Interviewer: What is the target, and where does the binder sit?

Designer: It is an Ig-like C2-type domain of human Roundabout homolog 3. An 86-residue helical minibinder lies across strands and loops that form a hydrophobic patch bordered by charges. Every structure and outcome here is computed, with no experiment behind it.

Interviewer: The target sequence is: PRIVEQPPDLLVSRGEPATLPCRAEGRPRPNIEWYKNGARVATVREDPRAHRLLLPSGALFFPRIVHGRRARPDEGVYTCVARNYLGAAASRNASLE

The starting binder, our first running best, is: SWERAIRLDLEMAREARDRIERARRSKDEMSKEERRDEATPAIFELIAIYEEFTRRARRHGASGRARREMRDFLLSGLRLLDRVLA

Folding the sequences together gives this model.
């Protein structure tokens, strides 16, 4: 697989929506997984009220960014990984602040 | 042109948001399930429009007004959906 759209670094205010794009190509079509600071990010696909959605494109969508005073749970370094049975490719590291 | 594409993004976003608002307003005429079935495809359409808008804005730029309008359509759509599902 190959990453053809890389996520950019983002600066996002709390309560704002955000997307981290990631598009990959490969045969068979790769699955997209997201990692934050090296740990897999839990996502859902079909609940629009979820905190984080994995879109059909592979993008990670946040309806509302959470930046609390004591903790900034959405802040971190994000990497998308595209995987099929033939291999895997990782995106650049993208900061979300 | 990319400027016309941005205007079309905003028009489509407004229309999707308006579909959700109509579902919310129909609380006395439609069941909760019927309103959910009207609003759910609309919010997913709105999210998809927002995603493509952010790609277009990143690639070609967009005015601060256009960015604020798109954000406002998306956030209002999500808020209206909460009311439909409540």
């Amino acid at each position: 697989p190959r990453i053809v759209e890389q996520p950019p670094d983002l600066l996002v205010s709390r309560g704002e929506p955000a997307t981290l794009p990631c598009r990959a190509e490969g045969r068979p079509r790769p699955n997209i997984e997201w990692y934050k600071n090296g740990a897999r990010v839990a996502t859902v696909r079909e609940d629009p009220r979820a905190h984080r959605l994995l879109l059909p494109s592979g993008a990670l969508f946040f309806p509302r960014i959470v930046h609390g005073r004591r903790a900034r749970p959405d802040e971190g370094v994000y990497t998308c990984v595209a995987r099929n049975y033939l291999g895997a490719a990782a995106s650049r590291n993208a900061s979300l602040e | 042109s990319w400027e016309r594409a941005i205007r079309l993004d905003l028009e489509m976003a407004r229309e999707a948001r308006d579909r959700i608002e109509r579902a919310r307003r129909s609380k006395d005429e439609m069941s909760k399930e019927e309103r959910r079935d009207e609003a759910t495809p609309a919010i997913f359409e709105l999210i998809a429009i927002y995603e493509e808008f952010t790609r277009r804005a990143r690639r070609h730029g967009a005015s601060g007004r256009a960015r604020r309008e798109m954000r406002d359509f998306l956030l209002s759509g999500l808020r209206l959906l909460d009311r439909v599902l409540a």

Each variant is made from the running best. What does R17E+T54A do?

Designer: Predicted binding is about the same, so the start stays. Binder position 17, on helix 1, has no lasting target contact with either charge. Position 54, on helix 2, only grazes target Thr19 as threonine or alanine. The salt bridge from binder Asp82 to target Arg49 disappears without evident cost.

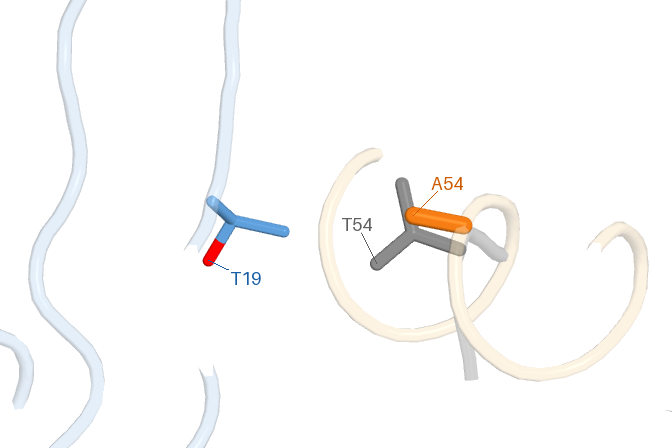
T54A beside target Thr19, with the old side chain gray, the new one orange and the target blue. Throughout, dashed lines are the polar contacts of just the one model drawn; some don't hold up in repeat predictions, and the text doesn't count them.

Interviewer: And T54N+R58A+L85Q?

Designer: Predicted binding is far weaker, and the edits are dropped. Binder Ala58 loses the arginine's contact with target Pro8. On helix 3, Gln85 stays against target Arg49 and adds a hydrogen bond, while binder Asp82 loses its bridge there. Binder Asn54 still just brushes target Thr19. Uncovering Pro8 may matter, but no edit is isolated.

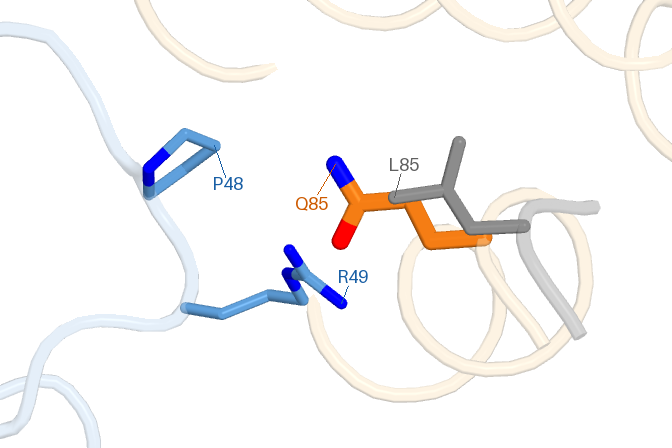
L85Q with target Pro48 and Arg49.

Interviewer: How does Y50F+L75R fare?

Designer: It is predicted to improve binding slightly and becomes the running best. On helix 2, Phe50 gives up tyrosine's hydrogen bond to the target's Pro17 backbone and its Thr19 contact, keeps touching Pro17 and Phe61, and gains Ala18. On helix 3, Arg75 retains leucine's contact with Pro17 and adds a salt bridge to target Glu16. Either edit could supply the gain.

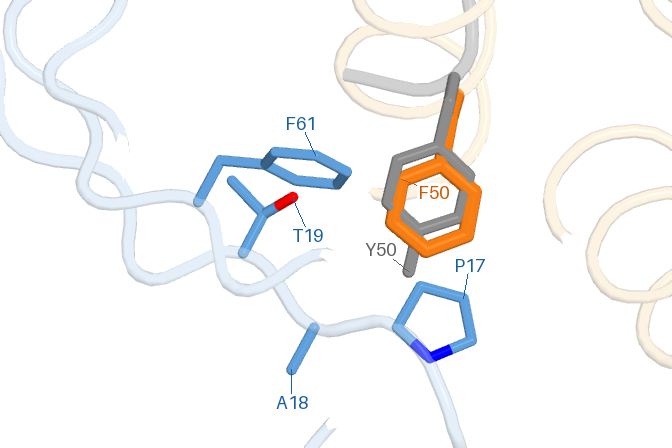
Y50F among target Pro17, Ala18, Thr19 and Phe61.

Interviewer: What about I47A+R71Q+F73L?

Designer: It is predicted to impair binding greatly and is set aside. Binder Ala47 still touches target Leu55 and Phe61, but offers less hydrophobic bulk, and binder Phe50 loses Phe61. Neutral Gln71 cannot keep the binder's salt bridge from that position to target Glu16. Binder position 73 has no stable contact either way, so thinner packing and the missing charge are likelier causes.

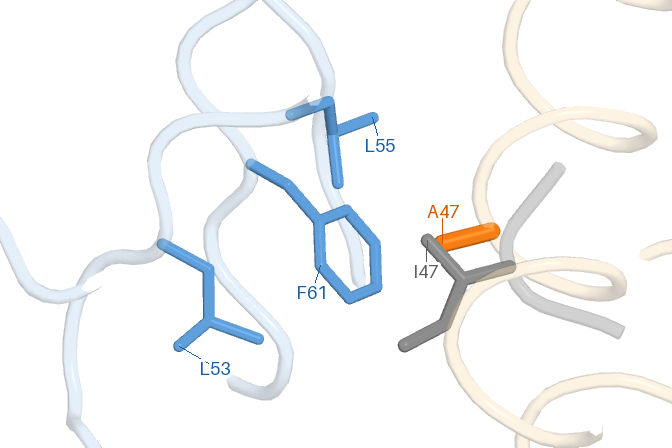
I47A with target Leu53, Leu55 and Phe61.

Interviewer: What happens with F44Y+R55G?

Designer: Predicted binding is weaker, so neither helix 2 edit is kept. Tyr44 preserves phenylalanine's contacts with target Glu46 and Pro48 and adds hydrogen bonds to that loop's backbone. Gly55 loses arginine's salt bridge to target Glu5, and glycine tends to destabilize helices, which may outweigh those bonds.

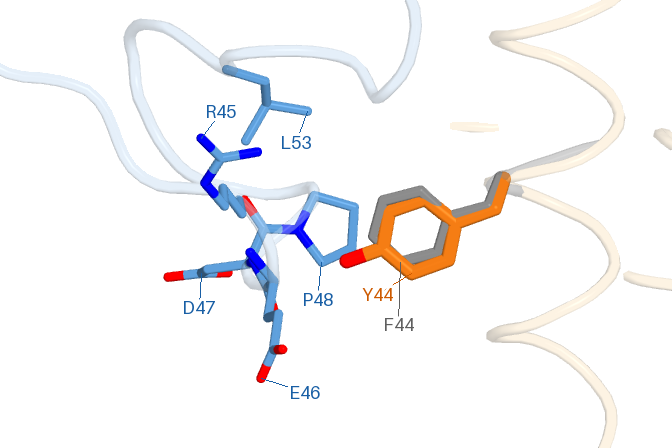
F44Y near target Glu46, Asp47 and Pro48.

Interviewer: And F50I alone?

Designer: That edit is predicted to be harmful, and binder Phe50 stays. Its ring reaches target Pro17, Ala18 and Phe61, whereas isoleucine holds no consistent contact. Binder Arg71 also loses its bridge to target Glu16. A shorter, branched side chain apparently cannot span this gap.

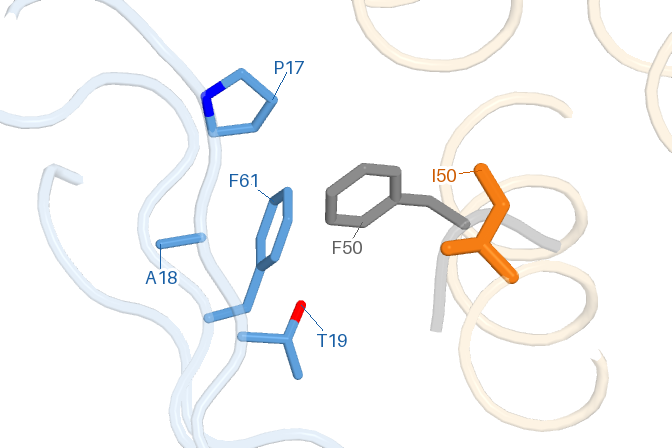
F50I with target Pro17, Ala18, Thr19 and Phe61.

Interviewer: Where does E21R+F44Y+F50Y land?

Designer: It is predicted to impair binding, leaving the running best unchanged. Binder position 21 stays off the interface. Binder Tyr44 trades packing against target Glu46 for a hydrogen bond to its backbone, while Tyr50 exchanges target Pro17 and Ala18 for Thr19. The added hydroxyls may shift how the rings sit, though their effects are not separated.

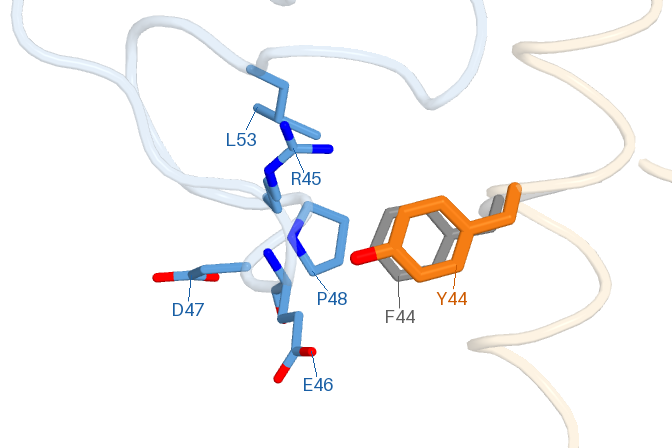
F44Y alongside target Arg45, Glu46, Asp47 and Pro48.

Interviewer: What does L74T do?

Designer: Predicted binding is stronger, making this variant the running best. On helix 3, leucine touches target Pro17 and Phe61, while threonine touches only Pro17. A smaller residue might let the helices settle more comfortably, but the contacts alone do not explain the gain.

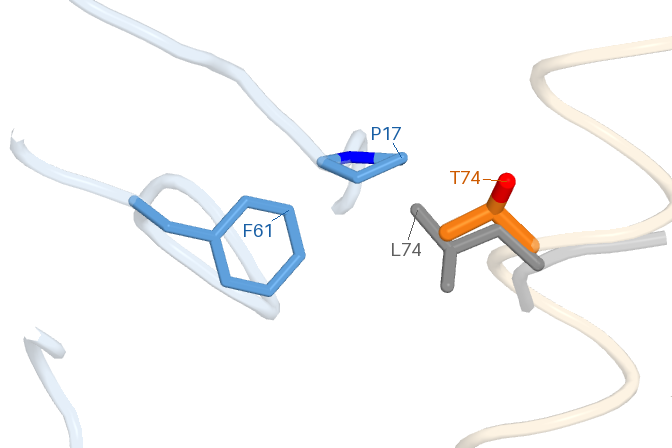
L74T beside target Pro17 and Phe61.

Interviewer: How about F50I+R55Y?

Designer: The pair is predicted to be very harmful and is discarded. No reliable bound arrangement emerges, so new contacts cannot be described. The binder gives up both the Phe50 ring and the Arg55 charge that pairs with target Glu5. F50I is already unfavorable alone, and the share of R55Y is uncertain.

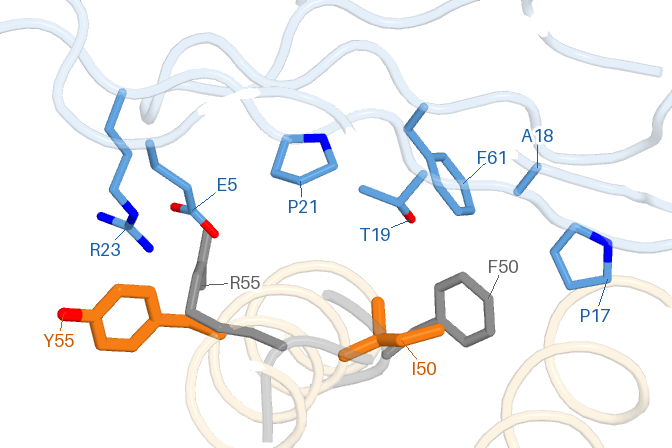
F50I+R55Y with target residues including Glu5, Pro17, Arg23 and Phe61.

Interviewer: And I47L+T74L+D82Y?

Designer: Predicted binding is much weaker, so none is carried forward. Binder Leu47 still meets target Leu55 and Phe61, and Leu74 regains Phe61, undoing a favorable edit. Binder Tyr82 rests against target Arg49 in place of a salt bridge. Elsewhere, binder Phe44 loses target Pro48, and Phe50 loses target Ala18, suggesting that the changed shapes disturb the wider fit.

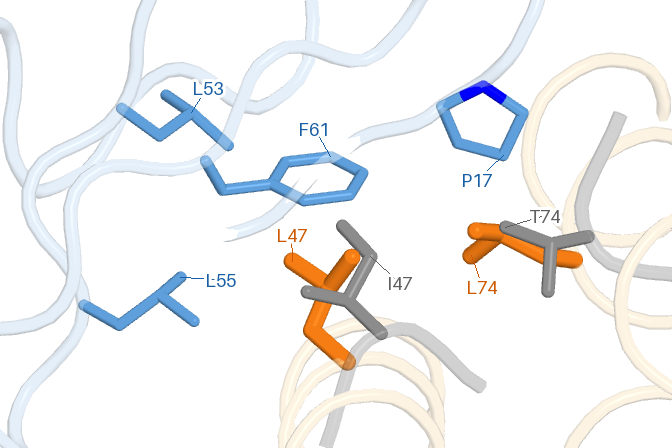
I47L+T74L with target Pro17, Leu53, Leu55 and Phe61.

Interviewer: What comes of P41E+I47A+G64A?

Designer: It is predicted to impair binding and is not kept. Binder positions 41 and 64 make no persistent target contact before or after. Ala47 retains target Leu55 and Phe61, but binder Ile43 loses target Pro48 and binder Thr40 gains it, as in the earlier I47A variant. That hints at a helix shifting around the smaller residue, although the other edits could affect the fold.

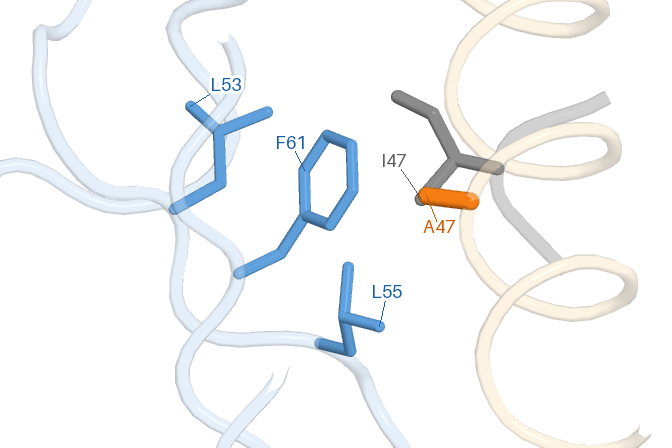
I47A facing target Leu53, Leu55 and Phe61.

Interviewer: What about D37S?

Designer: It is predicted to be harmless, with no clear gain, so the running best stands. Neither aspartate nor serine steadily engages the target from this helix 2 position, which probably explains the indifference.

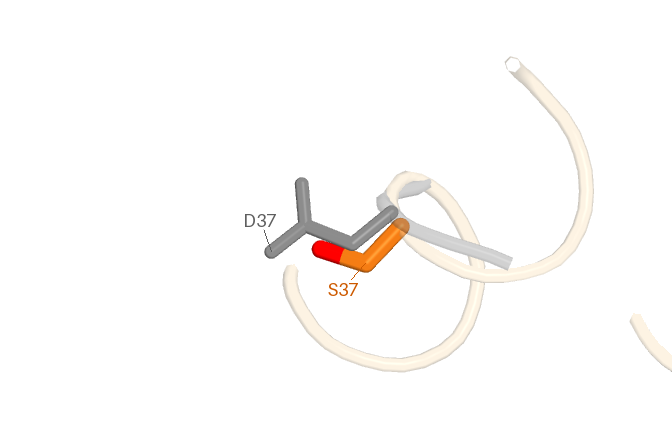
D37S, with no target residue near enough to draw.

Interviewer: How does T74V+L78F+R83E compare?

Designer: It is predicted to be slightly helpful and becomes the running best. On helix 3, Val74 touches target Pro17 as the similarly sized threonine does. Phe78 keeps leucine's contact with target Pro63 and also reaches Phe61, while position 83 remains off the interface. The added aromatic contact is a plausible cause, but it is not isolated.

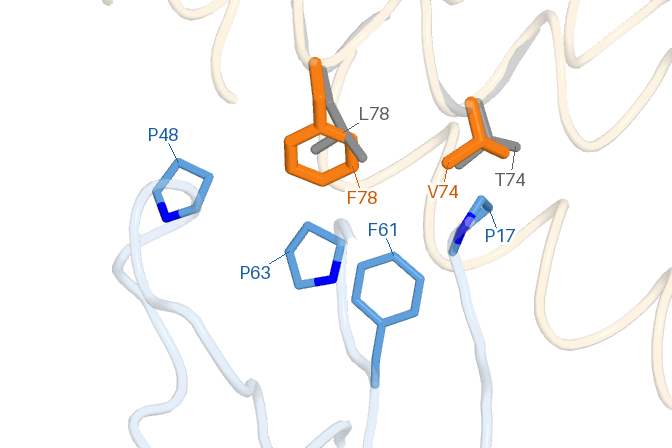
T74V+L78F with target Pro17, Pro48, Phe61 and Pro63.

Interviewer: And R71K?

Designer: Predicted binding is essentially unchanged, and binder Arg71 stays. Lysine keeps the salt bridge to target Glu16 and adds contact with Pro17, while binder Arg75 loses its own bridge to Glu16. Either positive side chain seems to serve at 71.

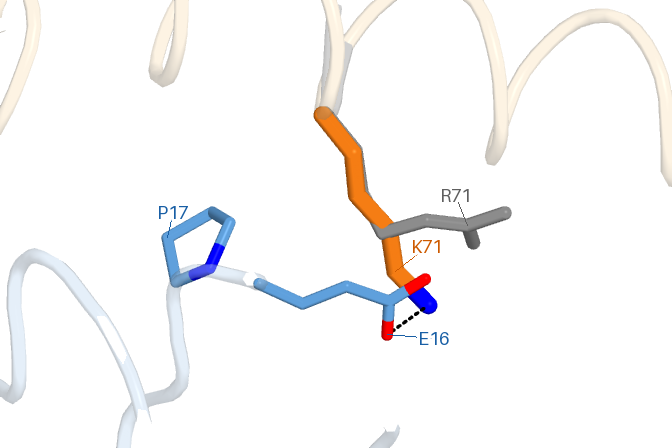
R71K beside target Glu16 and Pro17.

Interviewer: Which design is best overall?

Designer: The one carrying Y50F+L74V+L75R+L78F+R83E, whose predicted binding is far stronger than the start's, with a confidently modelled interface.

Its sequence is: SWERAIRLDLEMAREARDRIERARRSKDEMSKEERRDEATPAIFELIAIFEEFTRRARRHGASGRARREMRDFVRSGFRLLDEVLA

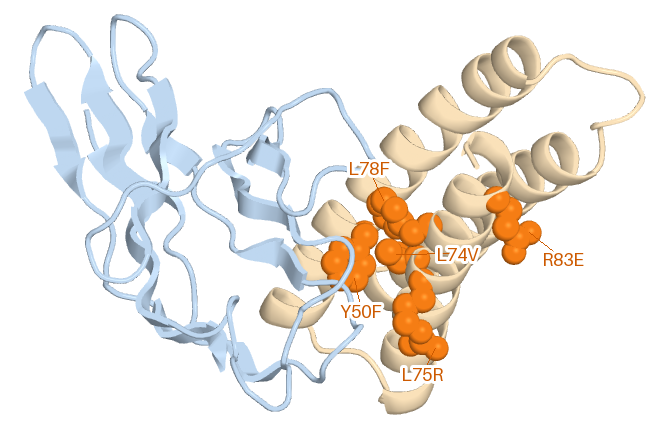
The final complex, with the target pale blue, the binder pale orange and side chains that differ from the start as orange spheres.

Interviewer: So what does this target want from a binder?

Designer: The predictions favor a well-fitted hydrophobic face on helices 2 and 3, centered on target Phe61, Pro17 and Leu55. On the binder, that means isoleucine at 47, an aromatic ring at 50, probably best as phenylalanine, compact threonine or valine at 74, and possibly phenylalanine at 78. Binder Ile43, Phe44 and Leu81 cover target Pro48.

At the rim, the favored designs place positive residues at binder 71 and 75 beside target Glu16, Arg55 beside target Glu5, and Arg58 against target Pro8. The predictions argue most directly against isoleucine at 50 and leucine at 74. Alanine at 47, tyrosine at 44 and uncharged replacements at 55, 58 or 71 also look unfavorable, though that evidence comes only from combined edits.